Antibody substitutions against an IclR family regulator

The target is an IclR family transcriptional regulator from Pseudomonadota, possibly a single domain of it.

Target sequence: MAGSQIERAFSLVESLTGEPQGLPLQTLAERLDIPKSAAHRMLTELVRLGYVRQNRENSRYQLSAKLVALGFRYLASNGADIIQPILDRLAPGQR

Starting antibody Fv: VH: EVQLVESGGGLVQPKGSLKLSCAASGFTSPSPFQNWVRQAPGKGLEWVARIITLFGVIVTYYADSVKDRFTISRDDSQSMLYLQMNNLKTEDTAMYYCVRGFFLYWGQGTSVTVSS VL: DIQMTQSPASLSASVGETVTITCRASGNIDDELAWFQQKQGKSPQLLVYNADELLDGVPSRFSGSGSGTQYSLKINSLQPEDFGSYYCQHNYSYPPTFGGGTKLEIK

Predicted structure:
């Protein structure tokens, strides 16, 4: 798979971060500056894989809990190693 | 109404430098994917550079013909894209287009002529 | 690098004719192919993406086809406003590259 497809997919995922109400297709397409049907095609694959869900009533897309579950699995085995560098960047010299 | 407007083109001598700008207006958000594409007089299209912003990380790509001479950069607070061009060659003579996304939105272009 | 070989380089046709422009990639591009129209003195405009999907607002007389390494743009019932230059382009891998172009002239 070409790197530009991966970059587009993760950009869709990033656009949905911080959006608990989800985003409509038109907004996602606008944020990536791609045609609406191209965004729809990629979102359909992300929904099929279970990383994105689409609300049946308003058609908005939002991240699924699958990504959170992946993060918790990794934190369960490596939590201090992952979190400490982030804390050091946010407040160096304070903990 | 969305718009991309390039500026900063002109006449420059070989080995000179020039900085191109592209102002974006009417877009609801900064693009994660922005490009420069050029077209030499009477010739076809050539992709020059891409800048990507993903999870706070900036990634840049360049055509081999401009690598180490050109630098793509962006300023999202001013909705600007830039192309710093150093050590210019006559082969760099072209119309330079600012392009958003995967080639969906194009500016009108700015002309660069590299000549003695 | 994937090279795009576009043919013909120039083409003359009459209004009402059907024309086809072809583009061959030097390696598989997995349908990551676009077609652009550029009228004299203007910026290129996207017509087709993903090999066969028309951008909204493009007349239905345009159609894209192909897969793998072989792609085509077909213009049915050619109109006077269709003359200009046409470019294919892949965005499968770095660098994205364009075909050499086809200049379409009306007889």
């Amino acid at each position: 798979m070409a790197g530009s497809q991966i970059e587009r997919a993760f950009s869709l995922v990033e656009s949905l971060t911080g959006e608990p109400q989800g985003l409509p297709l038109q907004t996602l397409a606008e944020r990536l500056d791609i045609p609406k049907s191209a965004a729809h095609r990629m979102l359909t694959e992300l929904v099929r894989l279970g990383y994105v869900r689409q609300n049946r009533e308003n058609s908005r897309y939002q991240l699924s809990a699958k990504l959170v579950a992946l993060g918790f699995r990794y934190l369960a085995s490596n939590g201090a190693d992952i979190i400490q560098p982030i804390l050091d960047r946010l407040a160096p010299g304070q903990r | 109404e969305v718009q991309l407007v390039e500026s900063g083109g002109g006449l420059v001598q070989p080995k000179g430098s020039l900085k191109l700008s592209c102002a974006a207006s009417g877009f609801t958000s900064p693009s994660p994917f922005q490009n420069w594409v050029r077209q030499a007089p009477g010739k076809g299209l050539e992709w020059v550079a891409r800048i990507i912003t993903l999870f706070g990380v900036i990634v840049t790509y360049y055509a081999d013909s401009v690598k180490d001479r050109f630098t793509i950069s962006r300023d999202d607070s001013q909705s600007m894209l830039y192309l710093q061009m150093n050590n210019l060659k006559t082969e760099d003579t072209a119309m330079y287009y600012c392009v958003r996304g995967f080639f969906l939105y194009w500016g009108q272009g700015t002309s660069v002529t590299v000549s003695s | 690098d994937i090279q795009m070989t576009q043919s013909p380089a120039s083409l003359s046709a009459s209004v009402g004719e059907t024309v086809t422009i072809t583009c061959r990639a030097s390696g598989n591009i997995d349908d990551e192919l676009a077609w652009f129209q550029q009228k004299q003195g203007k910026s290129p405009q996207l017509l087709v993406y993903n090999a066969d999907e028309l951008l909204d607002g493009v007349p239905s007389r345009f159609s894209g086809s192909g897969s793998g390494t072989q792609y085509s743009l077909k213009i049915n019932s050619l109109q006077p406003e269709d003359f200009g230059s046409y470019y294919c382009q892949h965005n499968y891998s770095y660098p994205p590259t364009f075909g050499g172009g086809t200049k379409l002239e009306i007889k």

Numbering is sequential along each chain. The site spans the target's N-terminus and first helix, including Glu7, Arg8 and Phe10, and a stretch from Arg31 to Arg41. Every structure and binding outcome here is computed, not measured. Each variant is compared with the current lead, initially the starting antibody, and substitutions carry forward only where stated.

1. Would heavy S31D with light D30S/Y94D tighten or loosen the grip on the target? Result: Loosen it greatly, the prediction says. Heavy Ser31 and light Tyr94 originally hydrogen-bond to target Asp33 and Glu7, so aspartates there may be repelled. No reliable structure emerges to confirm this.

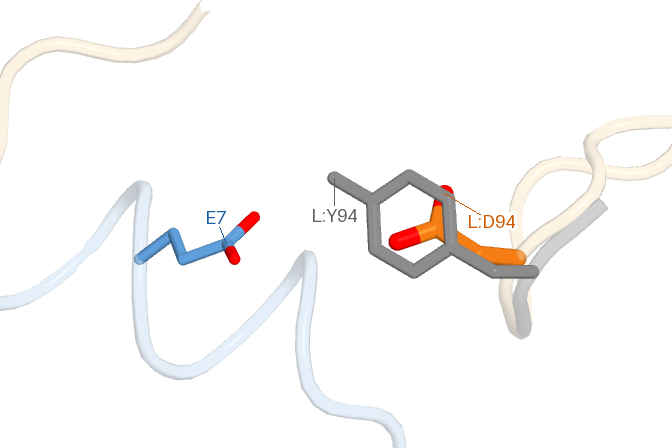
Light Y94D overlaid on the earlier pose near target Glu7, with the old side chain gray, the new orange and target residues blue. Only one of the repeated predictions is pictured each time, with dashes for its possible hydrogen bonds; the discussion ignores those that don't recur across predictions.

2. True or false: light N91D makes the antibody a weaker binder? Result: False; predicted binding barely shifts. Both residues make a backbone hydrogen bond with target Ser4, and this CDR-L3 position seems to tolerate the charge.

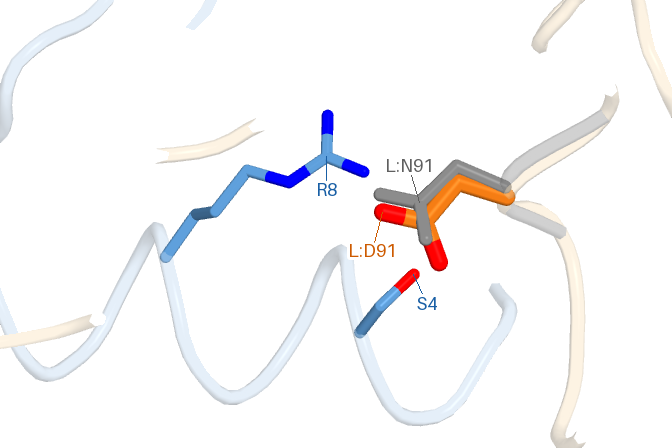
Light N91D with target Ser4 and Arg8.

3. Should heavy S29G/F33D be avoided? Result: Yes, predicted binding drops sharply. Heavy Ser29 only grazes the target, but heavy Phe33 in CDR-H1 nestles against target Glu7, Arg8, Ser11 and Leu32. A small acid probably cannot replace that ring, though the variant's placement is uncertain.

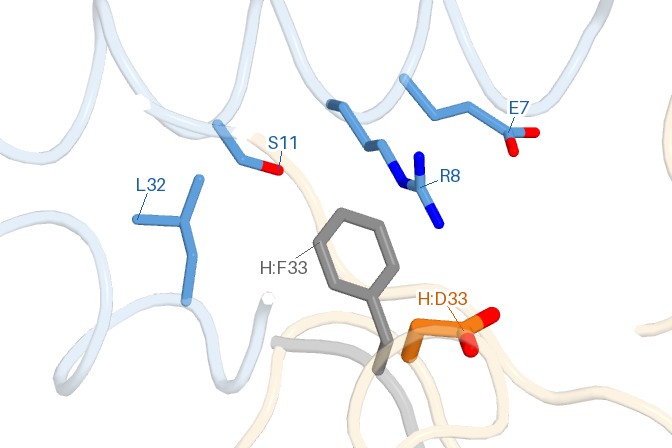
Heavy F33D with target Glu7, Arg8, Ser11 and Leu32.

4. Would heavy F33Y with light Y94I tighten or loosen the grip? Result: Loosen it, as modelled. Heavy Tyr33 adds hydrogen bonds to the target's first helix but leaves target Leu32, while light Ile94 cannot keep the bond to target Glu7. Either loss might outweigh the gains.

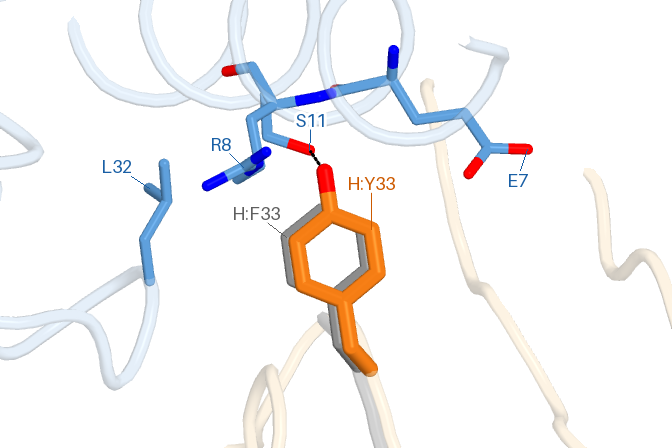
Heavy F33Y with target Glu7, Arg8, Ser11 and Leu32.

5. True or false: heavy T53V with light E53R/S93D weakens binding? Result: False; computed binding hardly moves. Light Arg53 gives up a hydrogen bond to target Ser37 and a salt bridge to target Arg41, suggesting both are dispensable. The other positions remain peripheral.

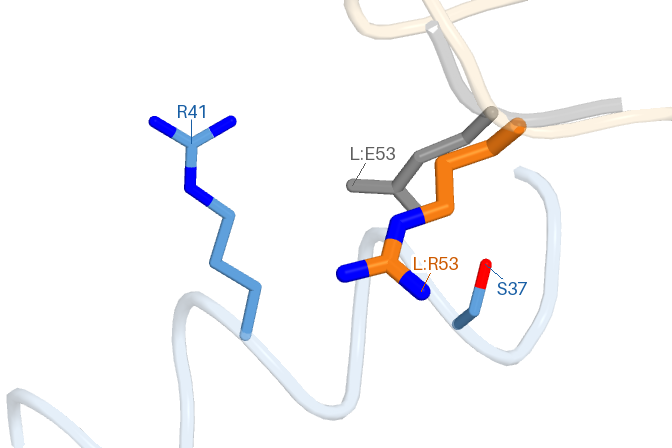
Light E53R with target Ser37 and Arg41.

6. Should heavy I52L be avoided? Result: Not necessarily; it is predicted to be neutral. The similarly sized leucine keeps this CDR-H2 position against target Glu7, and heavy Tyr61 now rests there too.

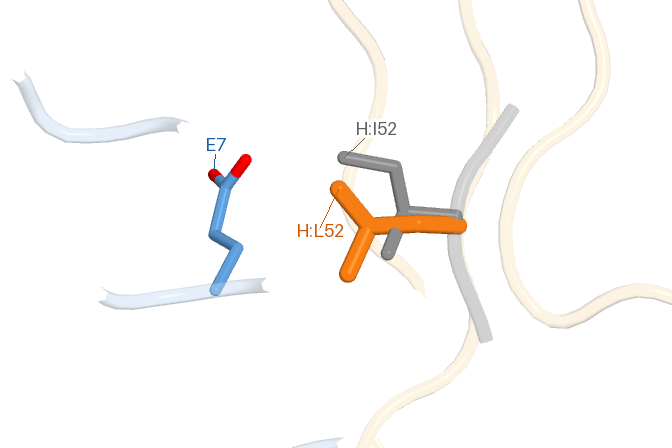
Heavy I52L with target Glu7.

7. Would heavy P30E/L104D with light Y92L tighten or loosen the grip? Result: A far looser grip is expected. Heavy Leu104 in CDR-H3 normally covers target Asp33, Ile34 and Pro35, so aspartate could trade nonpolar contact for repulsion. Light Tyr92's contact with target Ala2 is also at risk, but no dependable structure settles the cause.

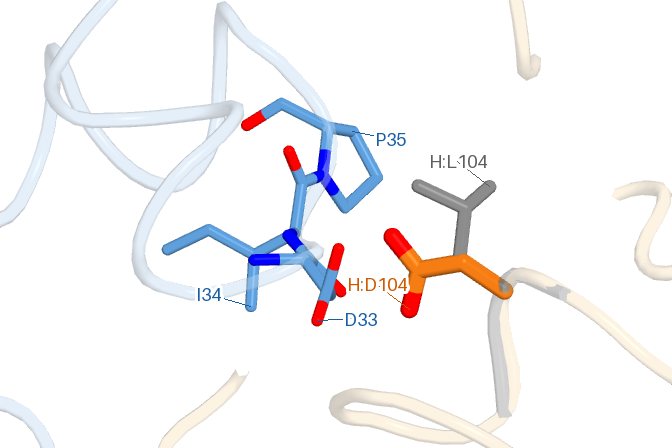
Heavy L104D overlaid on the earlier pose near target Asp33, Ile34 and Pro35.

8. True or false: heavy S29E/I58V/L104R weakens binding? Result: True, predicted binding weakens. Heavy Glu29 gains a salt bridge to target Arg31, but heavy Arg104 replaces leucine's packing with a hydrogen bond to the backbone of target Ile34. Light Tyr49 also loses its bond to target Ser37. The new polar contacts apparently fail to compensate.

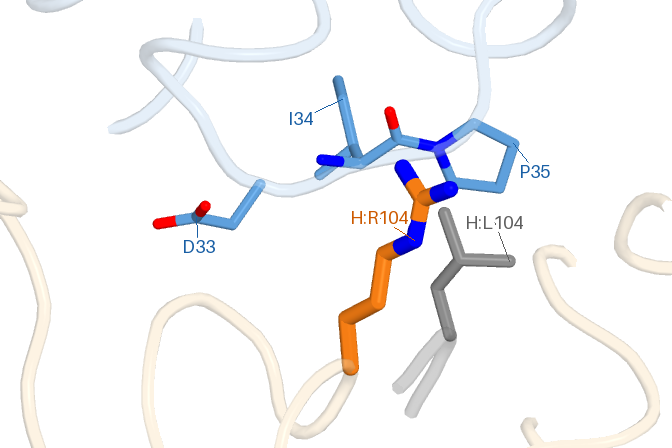
Heavy L104R with target Asp33, Ile34 and Pro35.

9. Should light Y49N be avoided? Result: No, it boosts predicted binding. This framework asparagine leaves target Ala38 but still contacts target Pro35 and Ser37. Heavy Tyr61 and light Tyr94 gain packing against target Glu7, so the smaller residue may let the antibody settle better. This becomes the current lead.

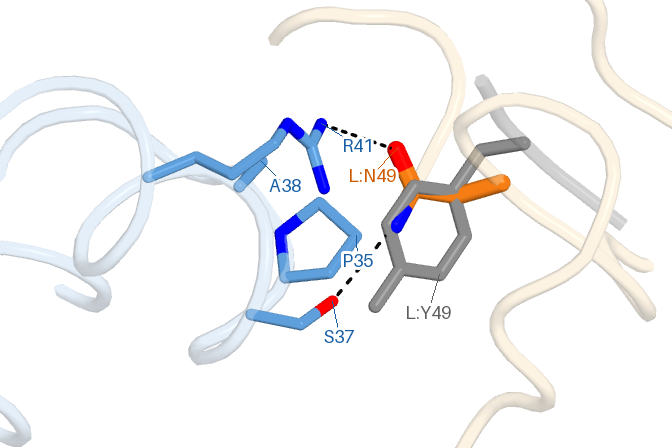
Light Y49N with target Pro35, Ser37, Ala38 and Arg41.

10. Would heavy I52V with light E53S/N91D tighten or loosen the grip? Result: Tighten it, by prediction. Heavy Val52 stays against target Glu7, light Ser53 drops the bonds to target Ser37 and Arg41, and light Asp91 adds a hydrogen bond to target Ser4. Light N91D alone is neutral in variant 2, so credit stays with the combination, which becomes the current lead.

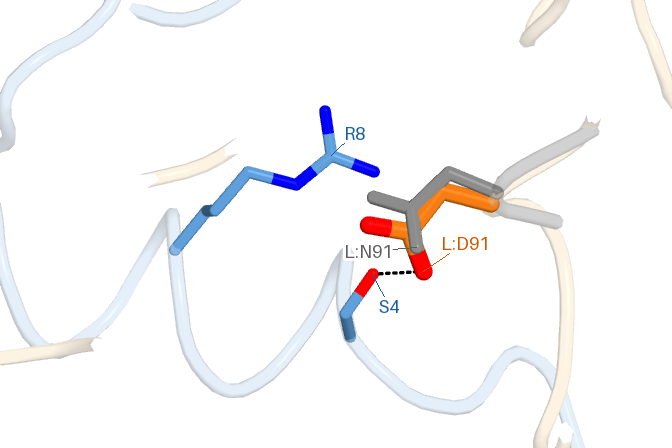
Light N91D with target Ser4 and Arg8.

11. True or false: light Y92W weakens binding? Result: False; modelled binding is little changed. The larger CDR-L3 ring leans on target Gln5, and backbone hydrogen bonds form there. These added contacts bring no evident benefit.

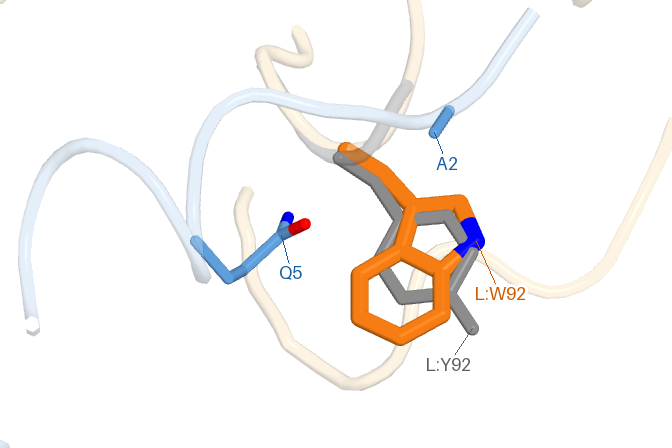
Light Y92W with target Ala2 and Gln5.

12. Should heavy P32E with light Y92L be avoided? Result: Yes, computed binding falls steeply. Heavy Glu32 hydrogen-bonds to target Ser11 but abandons proline's contact with target Leu32 and approaches target Glu14. Repulsion between these acids is a plausible cause. Light Leu92, like tyrosine, only skims the target's N-terminus.

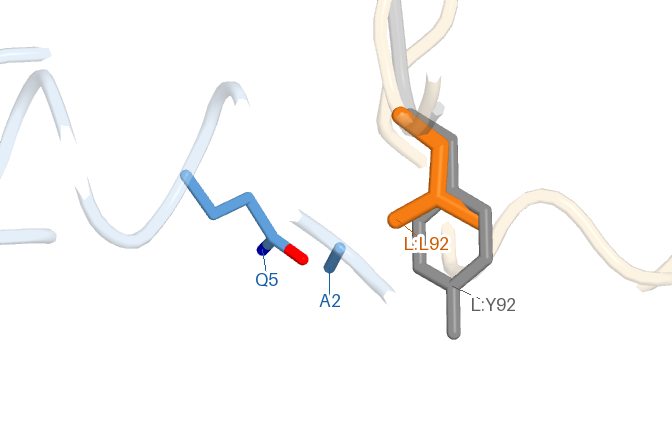
Light Y92L with target Ala2 and Gln5.

13. Would heavy V57T/F102I tighten or loosen the grip? Result: A tighter grip is predicted. Heavy Ile102 in CDR-H3 leaves target Ser4, stays against target Arg8 and Ile34, and gains a backbone-to-backbone hydrogen bond with target Asp33. Less bulk may let the backbones meet, although heavy Thr57, without lasting target contact, could contribute indirectly. This becomes the current lead.

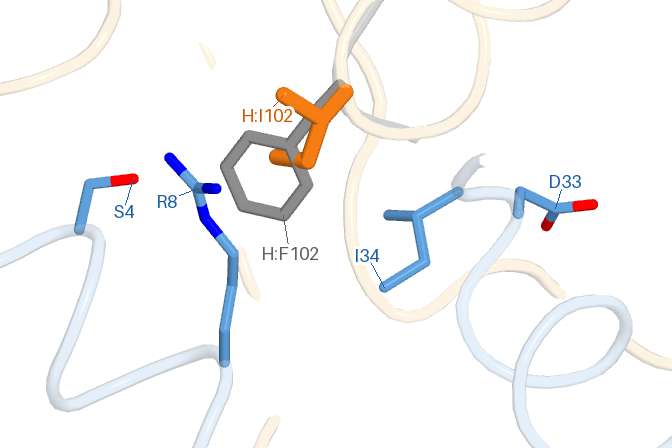
Heavy F102I with target Ser4, Arg8, Asp33 and Ile34.

14. True or false: heavy P32I/R50S/Y105K weakens binding? Result: True, it is expected to weaken. Heavy Ile32 adds contact with target Ser11, but heavy Ser50 loses arginine's hydrogen bond to target Ser4. Target Asp33 loses both heavy Tyr105's packing and heavy Ser31's hydrogen bond. These losses probably dominate.

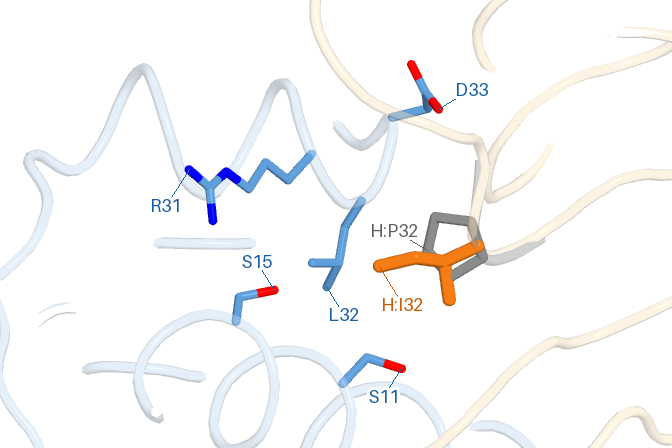
Heavy P32I with target Ser11, Ser15, Arg31, Leu32 and Asp33.

15. Should heavy T53R be avoided? Result: Not necessarily; the predicted effect is neutral. Arginine could in principle pair with target Glu14, but like threonine it only brushes that residue from CDR-H2.

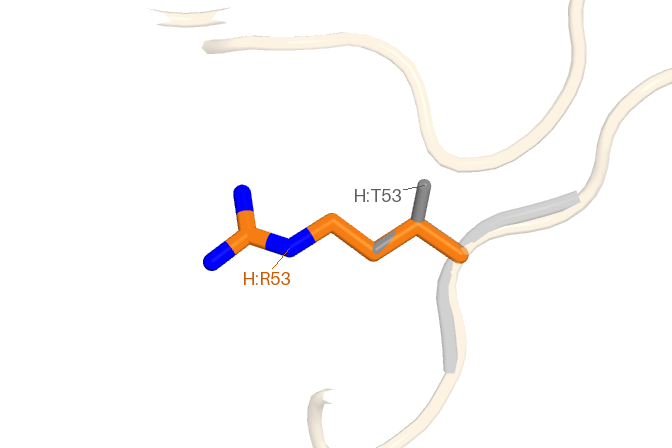
Heavy T53R, with no target residue close enough to draw.

16. Would light N49Y/D91Q tighten or loosen the grip? Result: Loosen it markedly, as computed. Light Tyr49 regains contact with target Ala38 but undoes variant 9. Light Gln91 loses the current lead's backbone hydrogen bond with target Arg8, and heavy Ile102 loses its bond to target Asp33. Both substitutions may contribute.

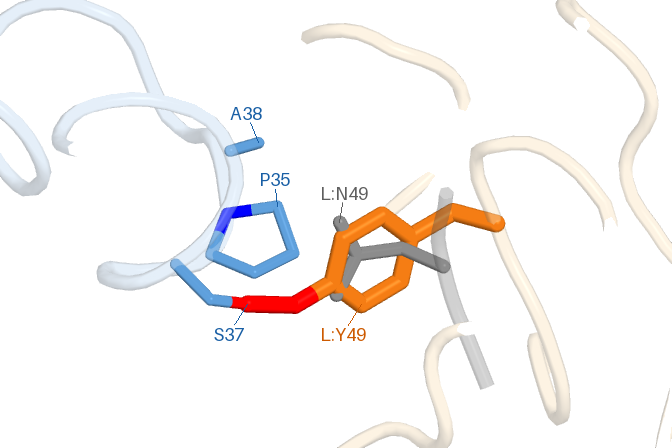
Light N49Y with target Pro35, Ser37 and Ala38.

17. True or false: heavy T53R with light P96L weakens binding? Result: False; predicted binding stays about level. Heavy Arg53 again only grazes target Glu14, and light position 96 makes no lasting contact either way, which probably explains the tolerance.

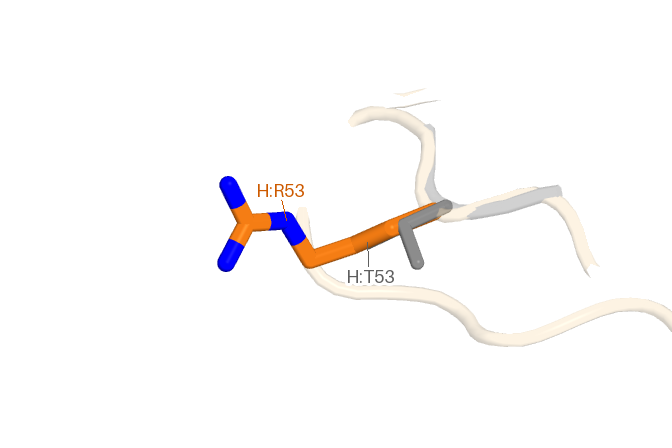
Heavy T53R, with no target residue within drawing range.

18. Should heavy S31T/L54Y/L104N be avoided? Result: Yes, modelled binding drops heavily. Heavy Thr31 keeps the hydrogen bond to target Asp33. Heavy Tyr54 lies against target Glu7 instead of leucine's partners, target Phe10 and Ser11, while heavy Asn104 trades packing on target Asp33 for a bond to its backbone. Poorer nonpolar fit at either position may be responsible.

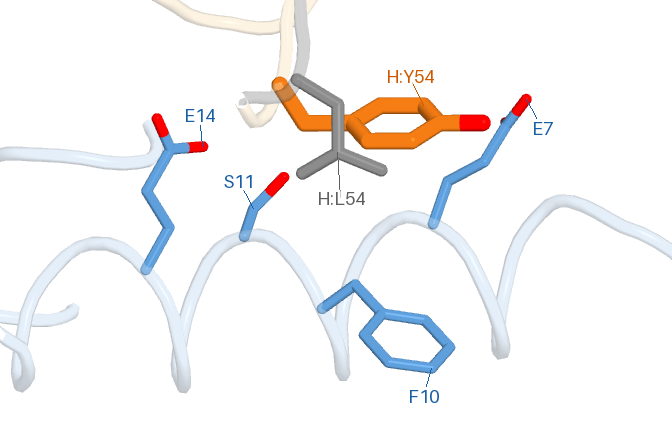
Heavy L54Y with target Glu7, Phe10, Ser11 and Glu14.

The best design overall is variant 13, which carries heavy I52V/V57T/F102I and light Y49N/E53S/N91D. It is predicted to bind far better than the starting antibody, with a confidently modelled interface.

Final antibody: VH: EVQLVESGGGLVQPKGSLKLSCAASGFTSPSPFQNWVRQAPGKGLEWVARIVTLFGTIVTYYADSVKDRFTISRDDSQSMLYLQMNNLKTEDTAMYYCVRGIFLYWGQGTSVTVSS VL: DIQMTQSPASLSASVGETVTITCRASGNIDDELAWFQQKQGKSPQLLVNNADSLLDGVPSRFSGSGSGTQYSLKINSLQPEDFGSYYCQHDYSYPPTFGGGTKLEIK

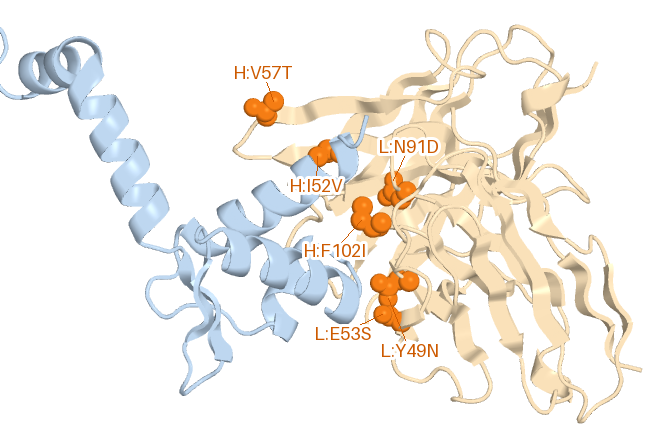
The final complex, with the target pale blue, the antibody pale orange and side chains differing from the start as orange spheres.

What does this target want? The predictions favor nonpolar side chains at the core: heavy Phe33, Leu54 and Phe55 along the target's first helix, heavy Pro32 against target Leu32, and heavy Ile102 and Leu104 over target Ile34. Polar partners surround them, with heavy Ser31 and Arg100 meeting target Asp33, heavy Tyr61 and light Tyr94 meeting target Glu7, and light Glu32 pairing with target Arg8. Asparagine is preferred to tyrosine at light position 49, whereas the other retained substitutions show their benefit only in groups.

The predictions disfavor acids near target Glu7, Glu14 or Asp33, polar replacements for heavy Leu104, and new hydrogen bonds bought at the cost of core packing, although these warnings all come from variants with several substitutions.